# Reading an antibody interface on a sterol-binding protein

Two neighboring phenylalanines give this site its character: a pair of large aromatic side chains on a helix, with a methionine and a leucine close by to extend the greasy surface. The target is a sterol-binding protein from Bacteria, and the sequence shown may be one domain of it. The binder is an antibody Fv, a heavy and a light variable domain.

No laboratory measurement stands behind these pages: the structures are modelled, and each effect is called by the interface score of a structure prediction model. Whether any of these designs really binds is unknown.

Target sequence: MTTAREKMKEIGERLAARSAEASSIGGVFRFDLQGEGGGTFLVNLRDAIGVQEGDGPAACTLRLSTGDFLDLVAGKVSGQELFFGQRLTVEGDMGLALKLQALMDLLR

Starting antibody: VH: EVQLQESGPSLVKPSQTLSLTCSVTGVSIKKLLNNWIRKFPGNKFEYMGYIYYKGKINYNPSLKSRISFTRDTSKNQFYLKLNSVTTEDTATYYCAIGIPVIWGAGTTVTVSS VL: DVVMTQSPVSLPVSLGDQASISCRSSQSLLHSNGNSFLHWFLQKPGQSPKLLIYKVSNRESGVPDRFSGSGSGTDFTFKISRVEAEDLGVYFCFQQSKSPSTFGGGTKLEIK

Structure prediction before any mutation:
Amino acid sequence: MTTAREKMKEIGERLAARSAEASSIGGVFRFDLQGEGGGTFLVNLRDAIGVQEGDGPAACTLRLSTGDFLDLVAGKVSGQELFFGQRLTVEGDMGLALKLQALMDLLR
Amino acid sequence: EVQLQESGPSLVKPSQTLSLTCSVTGVSIKKLLNNWIRKFPGNKFEYMGYIYYKGKINYNPSLKSRISFTRDTSKNQFYLKLNSVTTEDTATYYCAIGIPVIWGAGTTVTVSS
Amino acid sequence: DVVMTQSPVSLPVSLGDQASISCRSSQSLLHSNGNSFLHWFLQKPGQSPKLLIYKVSNRESGVPDRFSGSGSGTDFTFKISRVEAEDLGVYFCFQQSKSPSTFGGGTKLEIK
Repeated sequence: MTTAREKMKEIGERLAARSAEASSIGGVFRFDLQGEGGGTFLVNLRDAIGVQEGDGPAACTLRLSTGDFLDLVAGKVSGQELFFGQRLTVEGDMGLALKLQALMDLLR
Repeated sequence: EVQLQESGPSLVKPSQTLSLTCSVTGVSIKKLLNNWIRKFPGNKFEYMGYIYYKGKINYNPSLKSRISFTRDTSKNQFYLKLNSVTTEDTATYYCAIGIPVIWGAGTTVTVSS
Repeated sequence: DVVMTQSPVSLPVSLGDQASISCRSSQSLLHSNGNSFLHWFLQKPGQSPKLLIYKVSNRESGVPDRFSGSGSGTDFTFKISRVEAEDLGVYFCFQQSKSPSTFGGGTKLEIK
């Protein structure tokens, strides 16, 4: 029932509240969330801490279903579990991708 | 900045147990693959296996009878034990995280009487 | 075990040359969805390995576009379009498509 837009709004609020921790991760993630209730989102941890809906430049792009994204944020699965299960496609900076779990931890 | 550092003995006698520690800073190891890899003299790498969350462990079958991995996520450390070593276990041992993405500097272990 | 055979073992070059390294697996690395977990690393003297290419053809951040990877199934190729002094070292392919994960034997890129 939760849509990507609803969850990303919540994420943006949490990032703003913890902006120093967010900036210590750094970079810009692009999430391409597939399926019902999905969308494209930029999660900026570099300069303008927050979430923006829509396309744009990112250091690391992550493609996965909206359902898998919600499970990832909830801590039910890990990014590497999804990657080796071929449910998550990564493009770009793999070093930044290692910090995906640190980002998820900020959101809980 | 993410950093990994191996620590342990540089010299081990045959038939003893080799114990190594990987200390990680800059990222939590909890939900990443925690890998051990070694490089023999002559530039031959061997993937030794990984430890992962939910109790998941993968050992290279060639080492399965002698090797064990553990970790302490509260210390952000993971560990290798290799039993009954011989001179053929002389190598540079690396820890790594991810697929692997970031490797430690490596520690050279010589097995000699 | 999947055996990864790299050729050549040693690749002497002049600066500015193109370099090509082959990696062949004893079994297909192709998954049912078309992916292969085949990666390329560089180890320079005195340093730990550095990831250059992941999943056949994806360049890691900070890796110059003169580096490329290609291939499918059992045959994989790594190329440098114009070799520079900083590229010298030993290149390894590494597969995680079949357990246990295995490395190629390495290719030393060196000056003629």

Residues are numbered sequentially along each chain. H: marks the antibody's heavy chain and L: its light chain, while target residues are always called target residues. The aromatic pair is target Phe83 and Phe84, and the greasy surface continues through target Met94 and Leu98. Around it lie polar and charged groups, including target Gln80, Glu81, Gln86, Asp93 and Arg108. Each step below mutates the parent sequence, meaning the best design so far. Try to answer each question before reading on.

## The heavy-chain loops over target Glu81 and Leu98

What happens when H:Gly98→Glu and H:Ile102→Tyr in CDR-H3 are combined with L:Asn35→Ile in CDR-L1?

The trio scores far below the parent sequence, which is kept. In the parent, H:Gly98 only grazes target Gln80 and Leu98, H:Ile102 rests on target Leu98, and L:Asn35 hydrogen-bonds to target Gln86. The model offers no reliable placement for the variant, so its new contacts cannot be read. Isoleucine's side chain cannot hydrogen-bond, which probably costs the link to target Gln86, but three mutations arrive together and none can be singled out.

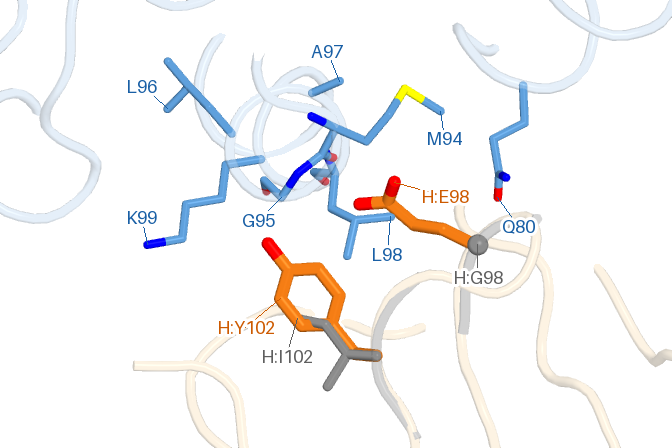
Close-up of H:Gly98→Glu and H:Ile102→Tyr laid onto the earlier design's pose, with the old side chains gray, the new ones orange and target residues, including Gln80, Met94 and Leu98, blue. Each close-up shows one of several predicted models, with close polar atoms joined by dashes; only those that persist from model to model count as bonds in the text.

Does CDR-H2 tolerate H:Lys54→Asn, which trades a long charged side chain for a short neutral one?

The calculation strongly disfavors this mutation, and the parent sequence stands. H:Lys54 forms a salt bridge with target Glu81. Asparagine carries no charge and cannot replace that bridge, which is the likely reason for the fall. The variant's own pose is too uncertain to show what asparagine does instead.

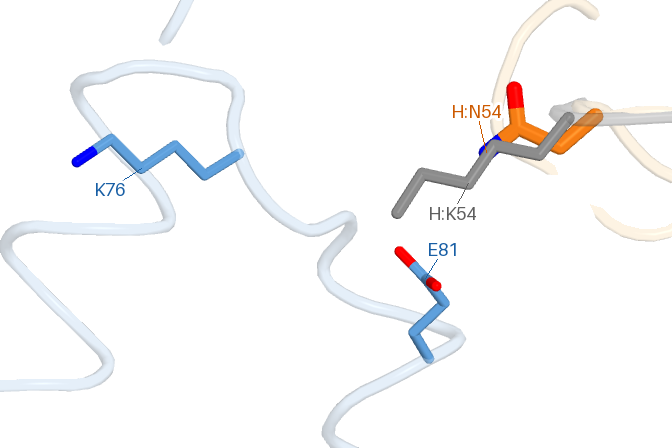
Close-up of H:Lys54→Asn with target Lys76 and Glu81.

In CDR-H1, can histidine stand in for lysine, as H:Lys31→His?

It scores far below the parent sequence, so lysine remains. H:Lys31 hydrogen-bonds to the backbone of target Gly75 and lies against target Ser78 and Gln101, despite having target Arg108, a like charge, nearby. Histidine is shorter and mostly uncharged at neutral pH, so it may not reach the same partners. With no dependable pose for the variant, that remains an inference.

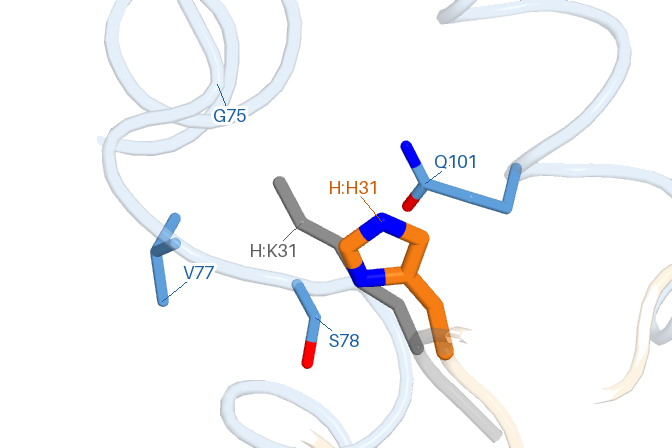
Close-up of H:Lys31→His with target Gly75, Val77, Ser78 and Gln101.

## CDR-L2 and the neighboring loops

What does L:Glu60→Gln do in CDR-L2, where the shape is nearly kept but the negative charge is removed?

This mutation scores far above the parent sequence and becomes part of the new one. L:Glu60 sits close to target Asp93, also negative, while touching target Met94 and hydrogen-bonding to the backbone of target Met94 and Gly95. L:Gln60 hydrogen-bonds to target Asp93, keeps the bond to the Met94 backbone and still lies against Met94, though the bond to Gly95 is gone. Relief of the repulsion between two acids is a likely explanation.

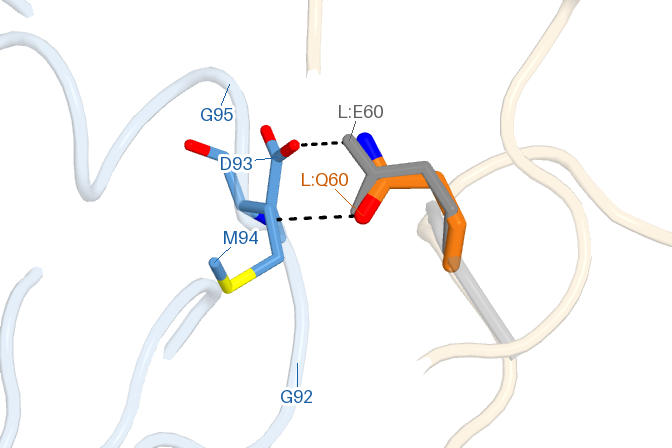
Close-up of L:Glu60→Gln with target Gly92, Asp93, Met94 and Gly95.

Is there room for a large aromatic ring near the start of CDR-H1, with H:Val27→Trp?

The calculation puts this variant far below the parent sequence, and valine stays. H:Val27 has only a marginal contact with target Leu98 and Lys99. Tryptophan is much larger, so crowding is a reasonable suspicion, but the predicted pose is not trustworthy enough to confirm it.

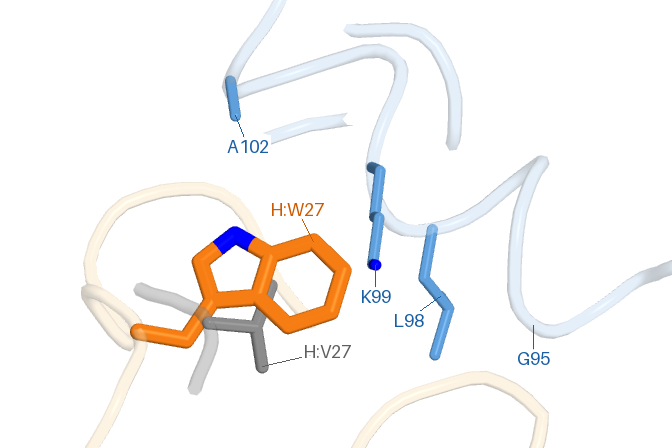
Close-up of H:Val27→Trp with target Gly95, Leu98, Lys99 and Ala102.

How does the parent sequence respond to H:Leu33→Gln in CDR-H1, H:Tyr52→Phe in CDR-H2 and L:Gln60→Arg in CDR-L2, all at once?

The combination is heavily disfavored by the calculation and is not carried forward. H:Leu33 lies against target Phe84, and its backbone hydrogen-bonds to target Gln80. H:Tyr52 hydrogen-bonds to target Ser78 and to the backbone of target Glu81, while touching Gln80 and Glu81. L:Gln60 holds target Asp93 and Met94 as before. None of the replacements can be placed with confidence. Setting a polar glutamine against target Phe84 is one plausible cost, but the step does not reveal which mutation does the damage.

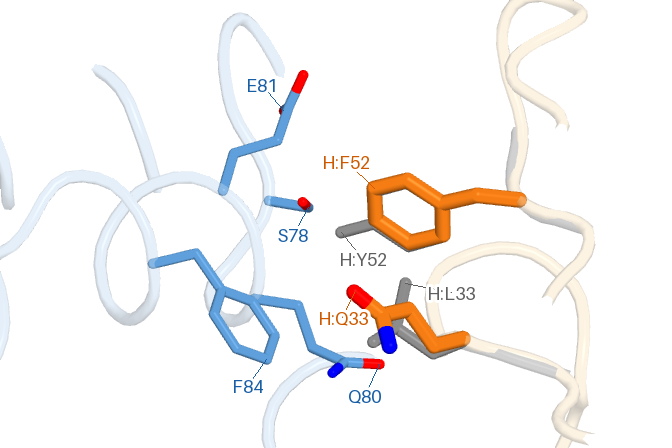
Close-up of H:Tyr52→Phe and H:Leu33→Gln with target Ser78, Gln80, Glu81 and Phe84.

What if H:Leu32→Gln in CDR-H1 is joined by two aromatic mutations on the light chain, L:Gln60→Phe in CDR-L2 and L:Gln96→Trp in CDR-L3?

This group also scores far below the parent sequence, which remains in place. H:Leu32 covers target Gln80 and Leu98, L:Gln60 bonds with target Asp93 and the Met94 backbone, and L:Gln96 rests on target Phe84. Phenylalanine's side chain cannot make the hydrogen bonds of L:Gln60, a probable loss. The pose is unresolved and the three effects stay tangled.

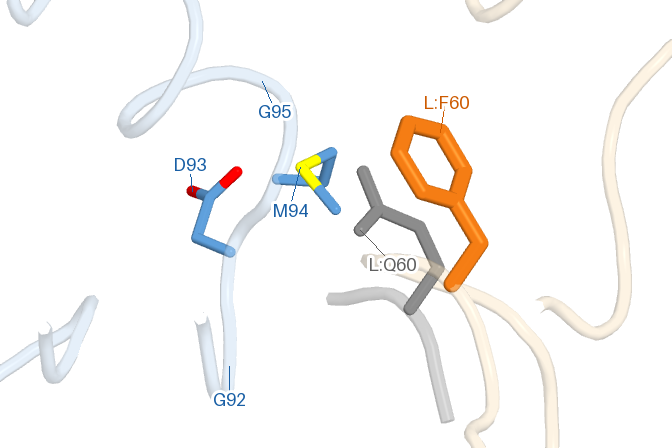
Close-up of L:Gln60→Phe with target Gly92, Asp93, Met94 and Gly95.

At the edge of CDR-L2, what does L:Asn58→His change?

Very little: it scores level with the parent sequence, which is retained. L:Asn58 has no lasting contact with the target, and L:His58 makes only a faint one with target Glu91. Elsewhere, L:His31 loses its hydrogen bond to target Gln86, and H:Lys31 is no longer close to target Arg108. These small shifts do not point to a clear cause, though a position with so little contact has little to lose.

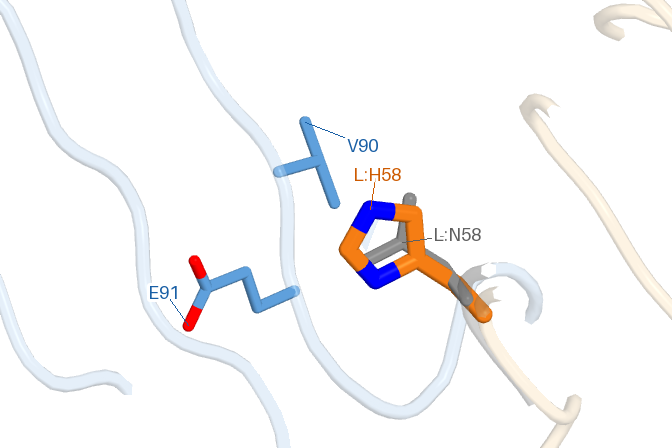
Close-up of L:Asn58→His with target Val90 and Glu91.

## Around target Leu98 and the aromatic pair

Can CDR-H3 accept a charged side chain in place of a greasy one at H:Ile102→Arg?

The calculation sees no real difference, and the parent sequence keeps its isoleucine. Both side chains lie against target Leu98. Arginine has a long hydrocarbon stretch before its charged end, which may be enough to preserve this contact.

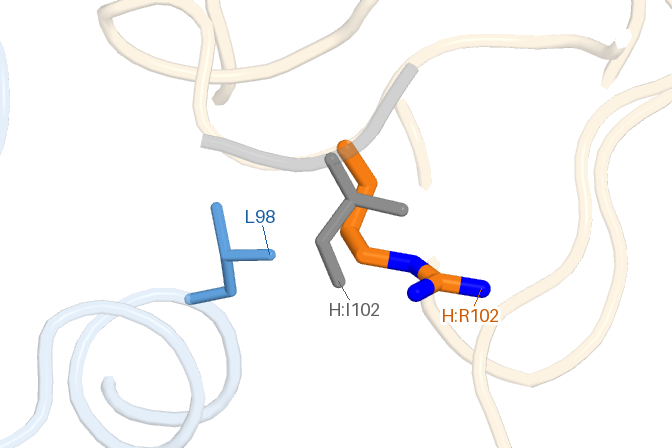
Close-up of H:Ile102→Arg with target Leu98.

Now the same kind of question in CDR-H1: what follows from H:Leu32→Lys?

Here the variant scores far below the parent sequence, and leucine is kept. H:Leu32 covers target Gln80 and Leu98. Lysine brings a charge to a spot where a greasy side chain meets target Leu98, and that mismatch is a likely cost. The model cannot settle on a pose, so the fate of the contacts is unknown.

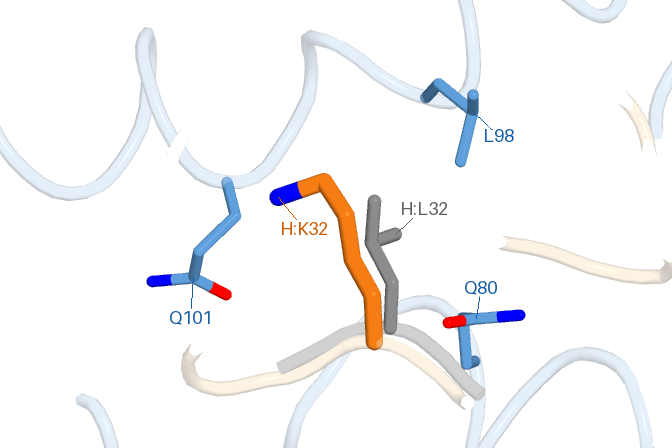
Close-up of H:Leu32→Lys with target Gln80, Leu98 and Gln101.

Would an aromatic ring in CDR-H3, from H:Ile99→Phe, suit the aromatic pair better?

It is disfavored by the calculation, plainly though not drastically, so isoleucine stays. Before and after, residue 99 touches target Phe83, Phe84 and Met94, and H:Val27 even gains a contact with target Leu98. The contact pattern therefore does not explain the drop. Phenylalanine's greater bulk may fit less comfortably, but that is only a suggestion.

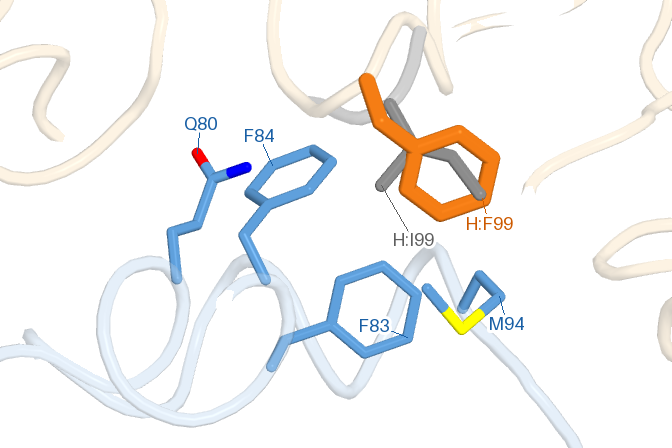
Close-up of H:Ile99→Phe with target Gln80, Phe83, Phe84 and Met94.

## CDR-L1, CDR-H3 and the framework edge

In CDR-L1, what does L:Asn33→Lys do with its longer, positively charged side chain?

This mutation scores above the parent sequence and is carried forward. L:Asn33 both hydrogen-bonds to target Gln86 and lies against it, while L:Lys33 keeps only the second contact. On contacts alone one might expect a loss, so the listed interactions leave the gain unexplained.

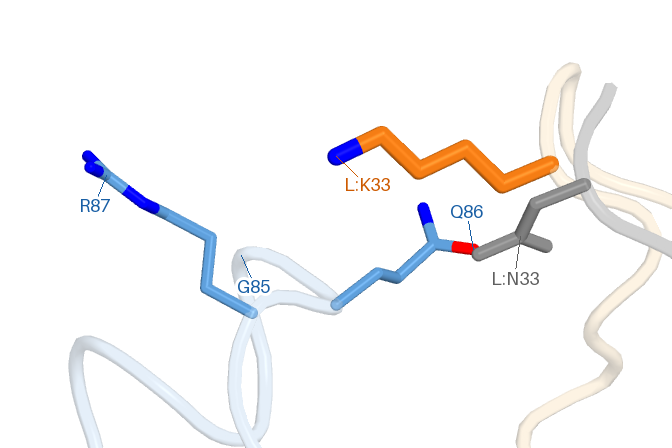
Close-up of L:Asn33→Lys with target Gly85, Gln86 and Arg87.

How does CDR-H3 fare with H:Val101→Asn, a polar side chain of similar size?

It scores below the parent sequence, a clear but not extreme drop, and valine remains. Both residues touch target Met94 and Leu98. What differs is polarity: asparagine is probably less at ease than valine against two greasy side chains.

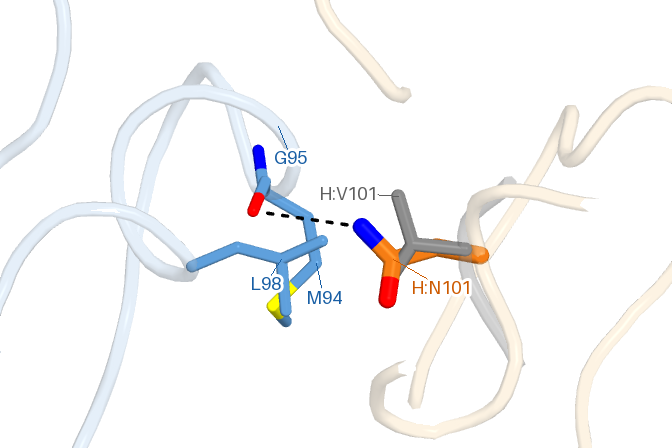
Close-up of H:Val101→Asn with target Met94, Gly95 and Leu98.

What comes of H:Lys31→Trp in CDR-H1, H:Val101→Gln in CDR-H3 and L:Gln96→Val in CDR-L3 together?

The set scores far below the parent sequence and is dropped, although this time its contacts can be read. H:Trp31 keeps target Gln101 but loses Ser78 and the bond to the Gly75 backbone. H:Gln101 still touches target Met94 and Leu98 and adds a hydrogen bond to the Met94 backbone, while L:Val96 has only a slight hold on target Phe84. Elsewhere, H:Tyr53 loses its bond to the Ser78 backbone and L:Gln60 its bond to Asp93. There are gains too: L:Asn35 bonds through its backbone to target Gln86, L:Tyr54 bonds to the Val90 backbone, and L:Ser61 and target Gly92 bond backbone to backbone. The loss of lysine's charge and reach may weigh against the set, but no single mutation can be blamed.

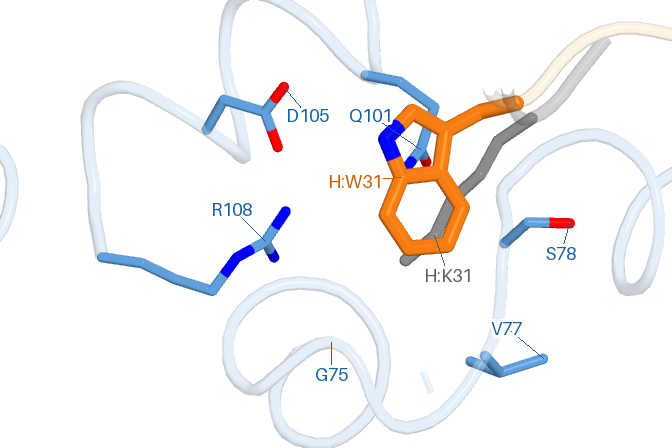
Close-up of H:Lys31→Trp with target Gly75, Val77, Ser78, Gln101, Asp105 and Arg108.

And what about H:Lys31→Arg in CDR-H1, H:Tyr52→Asn in CDR-H2 and L:Tyr54→His in the light-chain framework?

Together they are favored by the calculation, and all three enter the parent sequence. H:Arg31 retains target Ser78 and Gln101 and the nearby like charge of Arg108, but not the bond to the Gly75 backbone. H:Asn52 gives up its predecessor's contacts with target Ser78 and Glu81. L:His54 keeps target Met94, adds Phe83, and exchanges a bond to the Gly92 backbone for one to the Val90 backbone. Around them, H:Tyr53 moves from target Ser78 toward Gln80 and loses its hydrogen bond to Glu81. The backbone bonds of L:Asn35 to Gln86 and L:Ser61 to Gly92 appear here as well, but they also occur in the previous, disfavored variant, so they cannot explain the gain alone. Arginine does preserve lysine's positive charge and length, a plausible reason for its acceptance, but the credit belongs to the group.

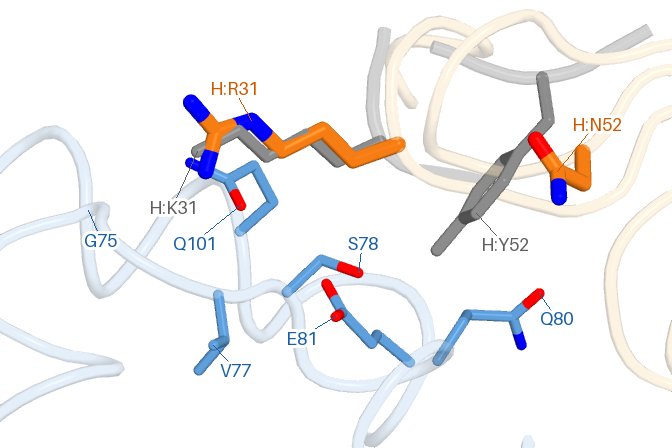
Close-up of H:Lys31→Arg and H:Tyr52→Asn with target Gly75, Val77, Ser78, Gln80, Glu81 and Gln101.

## The finished interface

That last variant is the overall best. It combines L:Gln60, L:Lys33, H:Arg31, H:Asn52 and L:His54, and it scores far above the starting antibody, with a confidently predicted interface.

Final antibody: VH: EVQLQESGPSLVKPSQTLSLTCSVTGVSIKRLLNNWIRKFPGNKFEYMGYINYKGKINYNPSLKSRISFTRDTSKNQFYLKLNSVTTEDTATYYCAIGIPVIWGAGTTVTVSS VL: DVVMTQSPVSLPVSLGDQASISCRSSQSLLHSKGNSFLHWFLQKPGQSPKLLIHKVSNRQSGVPDRFSGSGSGTDFTFKISRVEAEDLGVYFCFQQSKSPSTFGGGTKLEIK

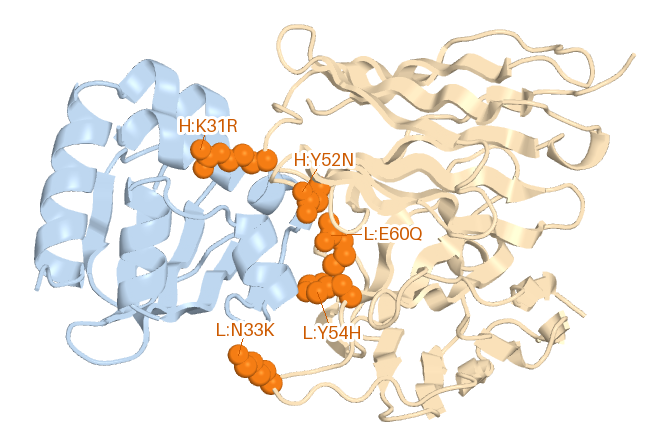
The whole final complex, with the target pale blue, the binder pale orange and the side chains that differ from the start shown as orange spheres.

## What this target wants from a binder

The predictions favor a greasy center. H:Leu32 and H:Val101 cover target Leu98, with H:Val101 also reaching Met94, and both do worse when a polar or charged residue replaces them singly. H:Ile99 sits on the aromatic pair and Met94, where the bulkier phenylalanine scores lower. H:Leu33 and L:Phe37 also touch the pair, but the first is tested only within a group and the second not at all. H:Ile102 is more forgiving, since arginine holds its score there.

At the rim, charge matters. A positive side chain at H:54 suits target Glu81. At H:31 a long, positive one looks best: histidine alone fails, tryptophan fails in company, and arginine succeeds in company. Opposite target Asp93, position L:60 favors neutral, hydrogen-bonding glutamine over glutamate; arginine and phenylalanine there are seen only in losing groups, so their own effects remain open. L:Lys33 helps for reasons the contacts do not show.

What to avoid, on this evidence, is an acid facing target Asp93, polar or charged groups at H:32 or H:101, and a tryptophan at H:27. A lost hydrogen bond is not always costly, as L:33 shows, and an unchanged list of contacts does not guarantee an unchanged score, as H:99 shows.